The target is an antibiotic biosynthesis monooxygenase family protein from Gammaproteobacteria.

Target sequence: MFVAVYEFEVKPGFESDFQKYWLEFTKGIYRQCGSLGSRLHQVSEHFYVGYAQWPDRMTWNEAKNIELGEEYQSAGDAMRACLVRSNTRFEMEVVSDYLQQEEALLEDLSG

Starting nanobody, numbered sequentially along the chain: EVQLVESGGGLVQPGGSLTLSCAASGFTFSISTMAWYRQAPGKKRELVAGILRNGGTIYDDSVKGRFTISRDNAKNSVYLQMNSLRAEDTAVYYCARIEEIGLYEPNYVWGQGTLVTVSS

Folding the sequences together gives this model.
Amino acid sequence: MFVAVYEFEVKPGFESDFQKYWLEFTKGIYRQCGSLGSRLHQVSEHFYVGYAQWPDRMTWNEAKNIELGEEYQSAGDAMRACLVRSNTRFEMEVVSDYLQQEEALLEDLSG
Amino acid sequence: EVQLVESGGGLVQPGGSLTLSCAASGFTFSISTMAWYRQAPGKKRELVAGILRNGGTIYDDSVKGRFTISRDNAKNSVYLQMNSLRAEDTAVYYCARIEEIGLYEPNYVWGQGTLVTVSS
């Protein structure tokens, strides 16, 4: 299992918009690109970290080439406009896993 | 090569209006996210307004109701209509193309900027 960790510096005053658009875009990534899910973390007032799980590095790399549905693409565009900067901080392989086992994301089970 | 050329800056009185233009070349304009940023002396460059490929818009709270971003895909141009200008709007205004490098990672291409001065 592959994990990408993203750092986000959000423009002051755009934090709520960023969180909203990050979520809508991330739903698109989960539904259409083969992501295993993601979590957004607030580190400070303007600084966020995203943790994303993928089946493998290839699936993560190929996601850039997949055309998302219009609403998801537009959310991604809006999310990026809220940022001062971001980067992929870590690209990691899972070597041991002791996370609590959870059900699949319930809102996406029917989609 | 990607080029963004801003125009329309100048000196204007408080309460006045100004239209900024940005002519773009060297990329597929119609599918690009375009934005206006501004930088006042001694401050960081900040987002003013953005316009998405589908025409959706985003504004900084300080300019909502006063500024309007628009695009003309036939002319490869993005505009910023600035109304009810205030002294705090004084800055160098930059046109920007926001493109995707990674899923969550933007890349910014900047114009050279146009100065707007709001003064009596």

Every structure and outcome here reflects how a prediction model sees the interface, and none comes from a laboratory measurement.

## Step 1: T33L and Y104P

We begin with T33L in CDR1 and Y104P in CDR3, and the result is a poorer predicted binder than the starting design, our first reference. The binder's Thr33 only grazes target Asp77, but Tyr104 nestles among the target's Tyr6, Phe8, Trp22, Phe25 and Met79. It also hydrogen-bonds to target Thr26 and, through its backbone, to Ser86.

The variant has no reliable pose. Losing the tyrosine seems the likelier cause, though the two substitutions are not separated here.

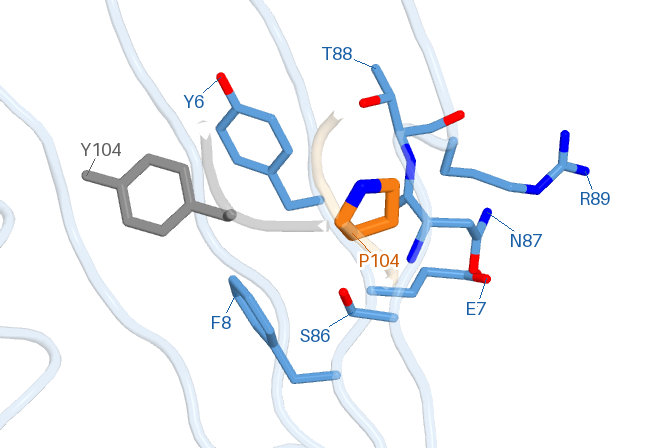
Y104P laid onto the reference pose, with the old side chain in gray, the new one in orange, and target residues including Tyr6, Phe8 and Ser86 in blue. These views use one predicted model apiece and draw its polar contacts as dashes; some don't hold up in repeat predictions, and the text doesn't count them.

## Step 2: Y104L

With Y104L alone, predicted binding is weaker. Leucine is hydrophobic, but it has neither a ring to lay against the target's aromatic cluster nor a hydroxyl to offer target Thr26. The complex is too uncertain to show new contacts, so we can only infer that this pocket asks for more than a greasy side chain.

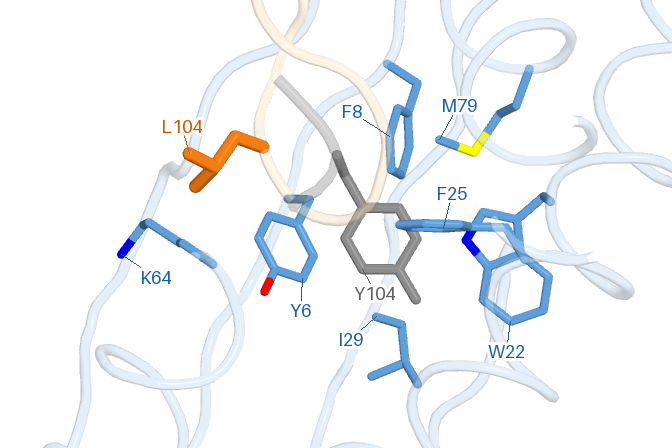
Y104L overlaid on the reference pose, among target Tyr6, Phe8, Trp22, Phe25 and Met79.

## Step 3: L103Y

One position back in CDR3, L103Y is expected to be a weaker binder. In the reference, Leu103 rests against the target's Trp54, Ala63 and Lys64, while its backbone hydrogen-bonds to target Arg80. Tyrosine may be too bulky or too polar for that spot, but there is no dependable placement in which to check.

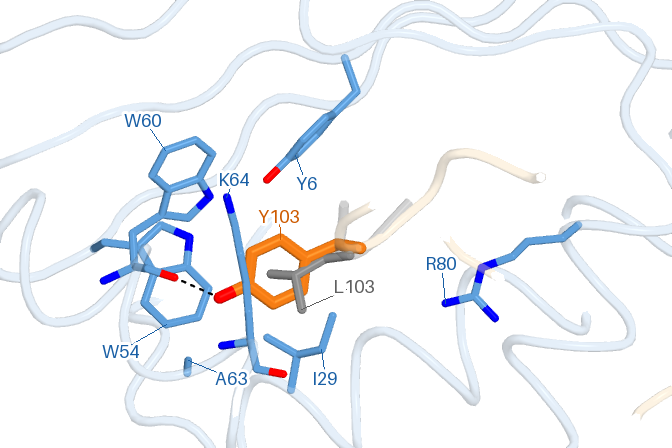
L103Y beside target Ile29, Trp54, Ala63 and Lys64.

## Step 4: T33I and Y108G

Pairing T33I in CDR1 with Y108G in CDR3 gives a poorer predicted binder. Thr33 has little contact to lose, whereas the binder's Tyr108 hydrogen-bonds to the target backbone at Arg80 and Leu83. Glycine has no side chain to span that distance and may also loosen the loop. That is a plausible account, but the variant's pose is unresolved, and either substitution could contribute.

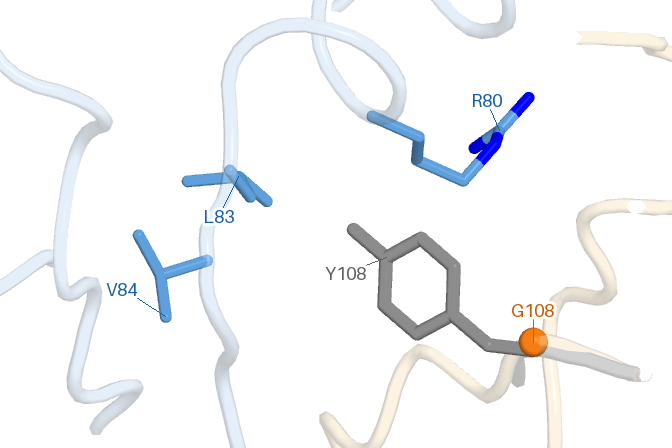
Y108G laid onto the reference pose, near target Arg80, Leu83 and Val84.

## Step 5: Y108L

Now Y108L changes that tyrosine by itself, and predicted binding is again weaker. Leucine keeps some bulk, but its side chain cannot hydrogen-bond to the target backbone at Arg80 and Leu83. No convincing complex emerges, and the likely lesson is that the tyrosine's reach and hydroxyl matter.

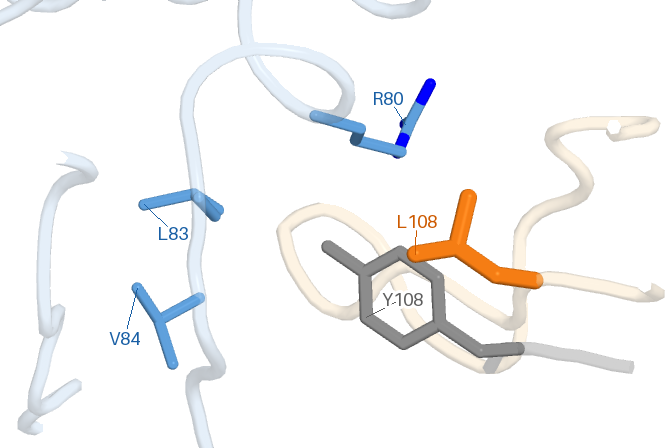
Y108L with target Arg80, Leu83 and Val84.

## Step 6: Y104I

The Y104I variant is a poorer predicted binder than the reference. Isoleucine branches close to the backbone and, like leucine, gives up both the flat ring and the hydrogen bond to target Thr26. Its own contacts cannot be read with confidence, but a second aliphatic replacement supports the idea that this pocket suits tyrosine.

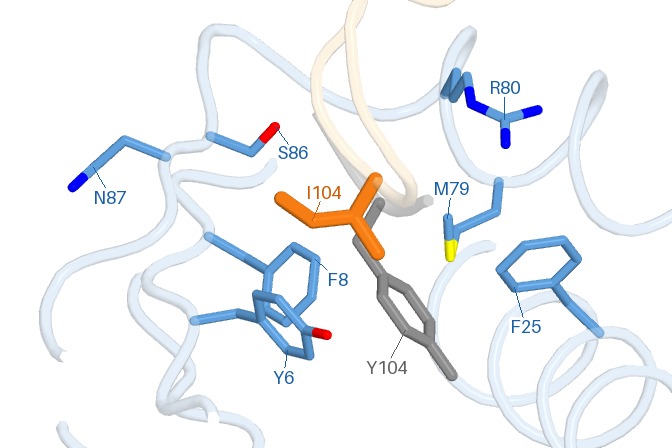
Y104I near target Tyr6, Phe8, Phe25, Met79 and Ser86.

## Step 7: L103P

Next comes L103P, for which predicted binding is weaker. Proline is shorter than leucine and restricts the backbone. In this version of CDR3, it may sacrifice the packing against target Trp54, Ala63 and Lys64 or bend the loop unfavorably. The modelled pose is too doubtful to say which.

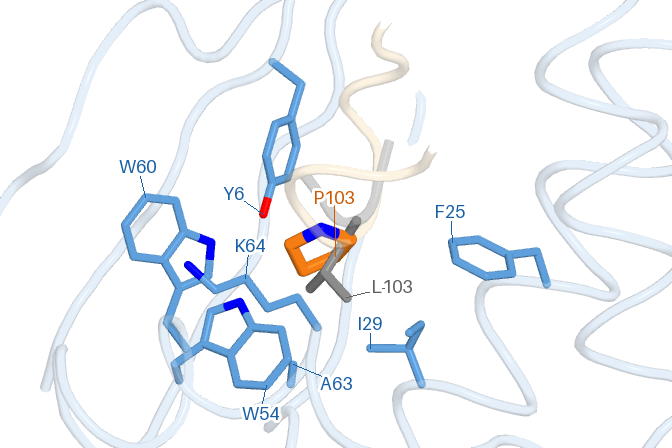
L103P with target Phe25, Ile29, Trp54, Ala63 and Lys64.

## Step 8: I58M

Moving to CDR2, I58M gives a better predicted binder. The binder's Ile58 touches only Phe14, in a target loop. Methionine keeps that contact and also reaches Ala78 and Ala81 on a target helix. Its longer, flexible chain seems well suited to bridging an aromatic ring and the shallow nonpolar surface that alanines provide. This variant becomes the reference.

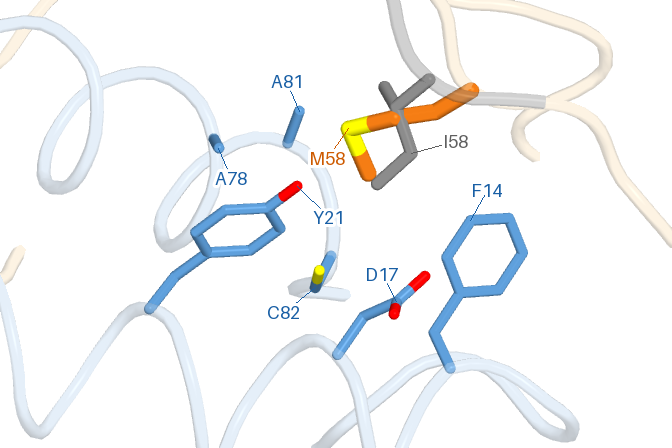
I58M beside target Phe14, Ala78, Ala81 and Cys82.

## Step 9: E100K and L103P

With E100K and L103P together in CDR3, predicted binding is far weaker than for the new reference. There, the binder's Glu100 forms a salt bridge with target Arg80, and Leu103 lies against target Ile29, Trp54, Ala63 and Lys64.

Lysine would put a positive charge next to the arginine, and proline has already cost something in the starting design. With both changed and no trustworthy pose, we cannot divide the loss between them.

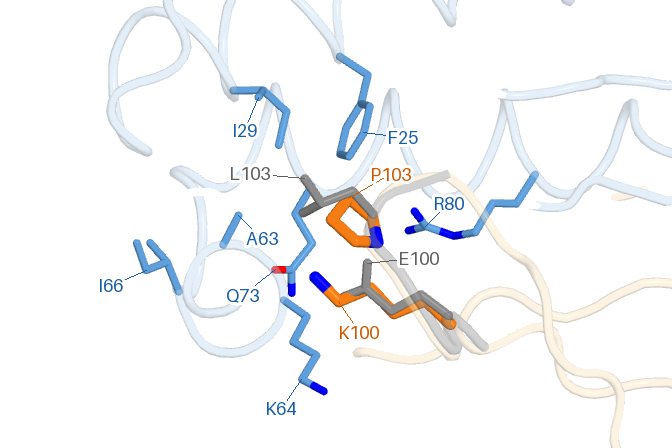
E100K and L103P with target Ile29, Ala63, Lys64, Gln73 and Arg80.

## Step 10: T33H

T33H, alone in CDR1, is expected to be a much weaker binder. Thr33 merely brushes target Asp77, and the variant cannot be placed reliably, so the contacts do not explain the size of the drop. Perhaps the larger ring crowds the neighboring binder loops.

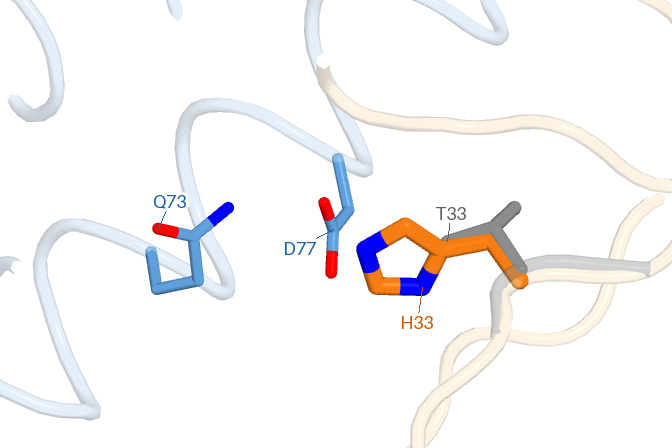
T33H overlaid on the reference pose, near target Gln73 and Asp77.

## Step 11: N54G and L103E

Combining N54G in CDR2 with L103E in CDR3 makes a far poorer predicted binder. In the reference, the binder's Asn54 has only a glancing contact with target Ser74, while Leu103 occupies the largely nonpolar patch around target Ile29 and Ala63. Burying a glutamate there would mean stripping water from a charge, which is costly. Still, the new arrangement is uncertain, and the glycine may share responsibility.

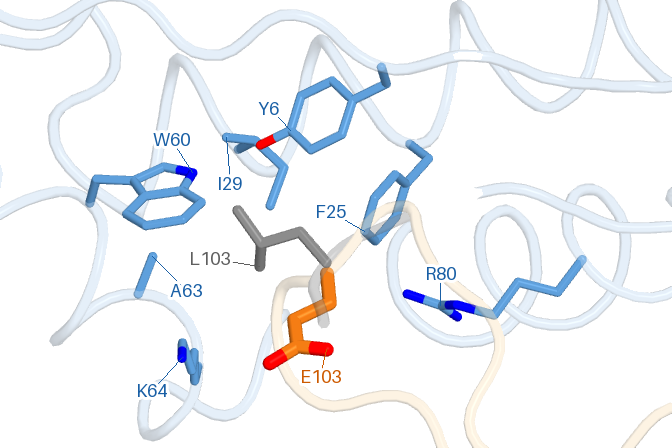
L103E among target Phe25, Ile29, Ala63, Lys64 and Arg80.

## Step 12: E100D

For E100D, predicted binding is much weaker. The binder's Glu100 both packs against target Arg80 and pairs with its charge. Aspartate carries the same charge on a chain one carbon shorter. We have no firm pose for it, but the result suggests that reach and geometry matter here, so a conservative substitution need not be a safe one.

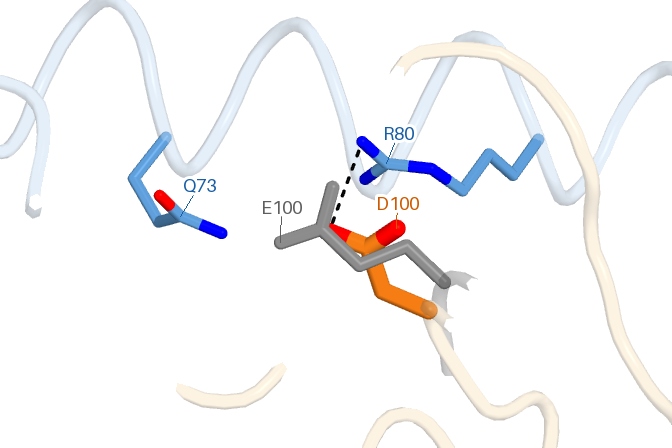
E100D with target Gln73 and Arg80.

## Step 13: P106I

Further along CDR3, P106I is a far better predicted binder. In the reference, Pro106 contacts only target Leu83. Isoleucine lies against the target's Arg80, Leu83 and Arg85, and its backbone hydrogen-bonds to Ser86 in a target strand. Proline has no backbone NH to donate, so the replacement plausibly helps the loop pair with that strand while adding side-chain packing.

Elsewhere, the binder's framework Tyr37 gains a hydrogen bond to target Lys11. There are apparent costs too, as Met58 loses touch with target Ala78 and Glu100 comes near the like charge of target Asp77. The reference now carries I58M and P106I.

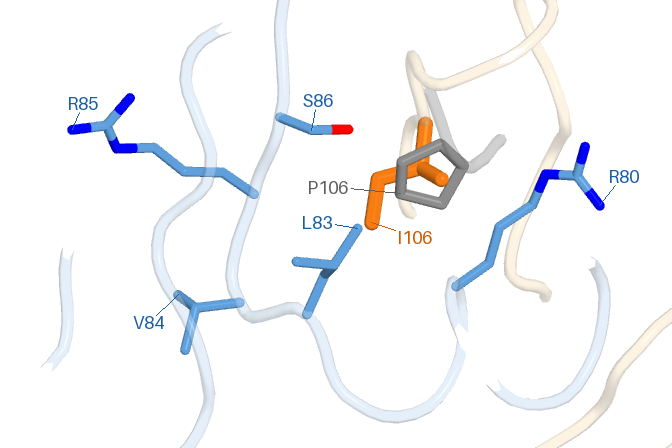
P106I alongside target Arg80, Leu83, Val84, Arg85 and Ser86.

## Step 14: I106Y

At the same position, I106Y makes predicted binding far weaker. Tyrosine also has a backbone NH, so that feature alone appears insufficient. Its large ring may not fit where isoleucine meets target Arg80, Leu83 and Arg85, although no credible pose is available to show a clash.

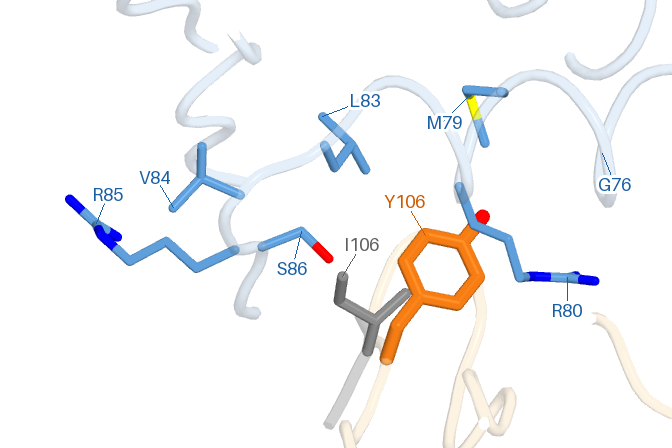
I106Y near target Met79, Arg80, Leu83 and Arg85.

## Step 15: L103P and N107G

The CDR3 pair L103P and N107G gives a design expected to be a stronger binder. Pro103 keeps leucine's contacts with target Ile29, Ala63 and Lys64, along with the backbone hydrogen bond to Arg80, and trades target Trp54 for Phe25. Binder position 107 makes no consistent target contact before or after. Nearby, Tyr104 gains packing against target Ile29, and Tyr108 gains a hydrogen bond to the backbone of target Val84.

Recall that both earlier variants containing L103P are poorer predicted binders. This time the loop also has Ile106 and Gly107, and either might give it the freedom to accommodate proline. We cannot credit one substitution of the pair alone, and both pass into the reference.

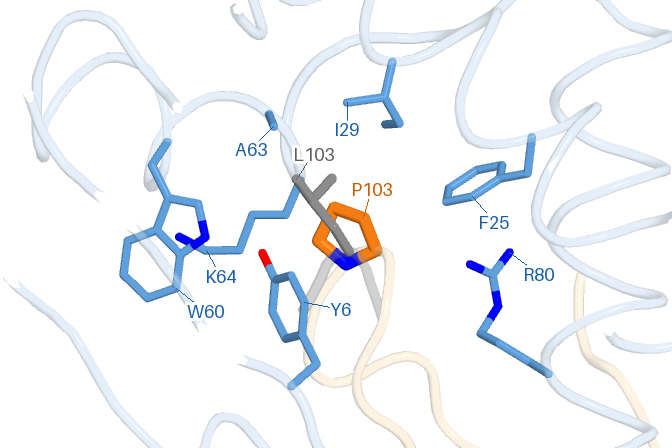
L103P among target Phe25, Ile29, Ala63, Lys64 and Arg80.

## Step 16: R53H

Back in CDR2, R53H yields a poorer predicted binder. The binder's Arg53 leans on target Gln73 and forms a salt bridge with Asp77. Histidine instead hydrogen-bonds to target Glu70, while the binder's Glu100 picks up a hydrogen bond to target Gln73. Histidine is shorter and mostly uncharged, and these new bonds apparently do not make up for the lost charge pair.

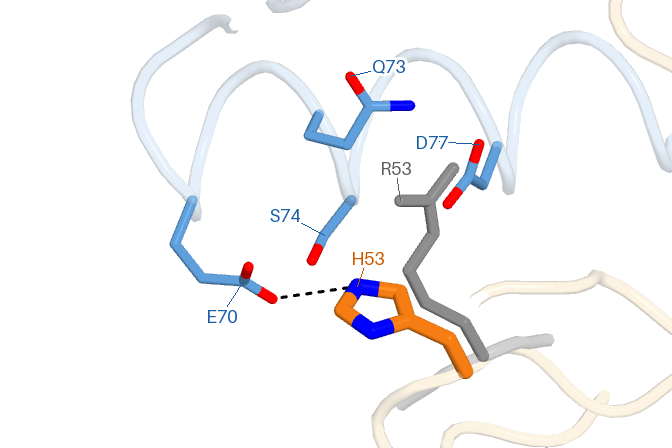
R53H with target Glu70, Gln73, Ser74 and Asp77.

## Step 17: L52K and Y104V

With L52K in CDR2 and Y104V in CDR3, predicted binding is far weaker. Leu52 sits against the target helix at Asp77 and Ala78, and Tyr104 fills the aromatic pocket. Lysine could in principle pair with target Asp77, but the variant has no settled pose to support that. Valine's small size fits the losses seen with other replacements of Tyr104, though its effect is not isolated.

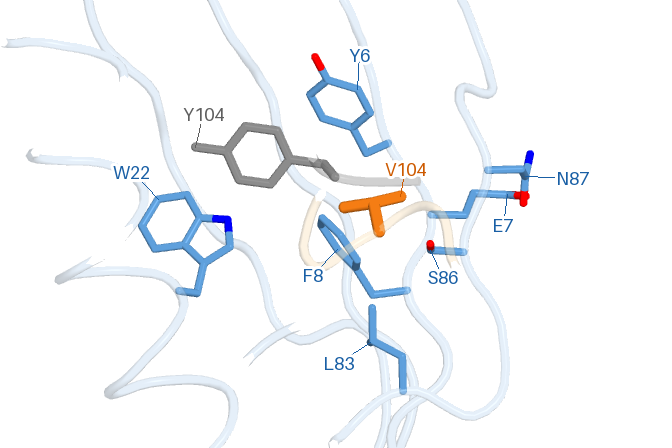
Y104V laid onto the reference pose, near target Tyr6, Phe8, Trp22 and Ser86.

## The resulting design

The best design of the series is the reference from step 15. It carries I58M, L103P, P106I and N107G, has a confidently modelled interface, and is a far better predicted binder than the start.

Final sequence: EVQLVESGGGLVQPGGSLTLSCAASGFTFSISTMAWYRQAPGKKRELVAGILRNGGTMYDDSVKGRFTISRDNAKNSVYLQMNSLRAEDTAVYYCARIEEIGPYEIGYVWGQGTLVTVSS

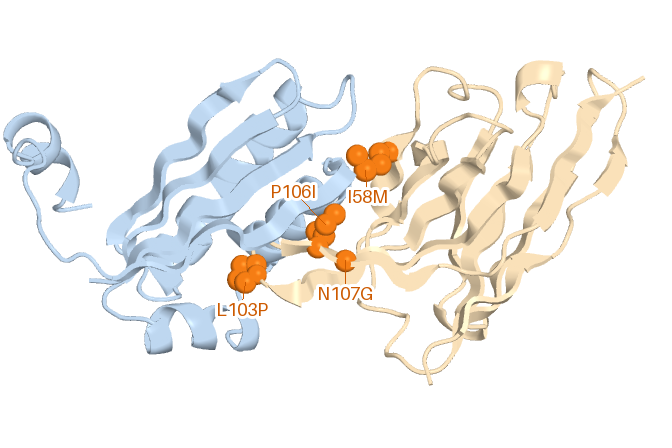
The whole final complex, with the target in pale blue, the binder in pale orange, and the side chains that differ from the start as orange spheres.

So what does this target want from a binder? The predictions favor a CDR3 anchored by Tyr104, with its ring in the target's aromatic pocket and a hydrogen bond to Thr26. They favor a medium-sized hydrophobic residue at binder position 106, where isoleucine combines packing with a backbone bond to target Ser86, and a tyrosine at 108 to reach the target backbone. Position 103 suits a compact nonpolar residue: leucine, or proline in the loop that also has Ile106 and Gly107.

Around that core, the predictions favor long charged side chains, with the binder's Glu100 paired to target Arg80 and its Arg53 to target Asp77. A flexible methionine at 58 spans target Phe14 and the nearby helix, on which the binder's Leu52 also rests.

They disfavor aliphatic replacements for either tyrosine, bulky rings at binder positions 33, 103 and 106, and shorter side chains in either salt bridge. A positive charge at 100 or a negative one at 103 also looks unfavorable, though each appears only alongside another substitution.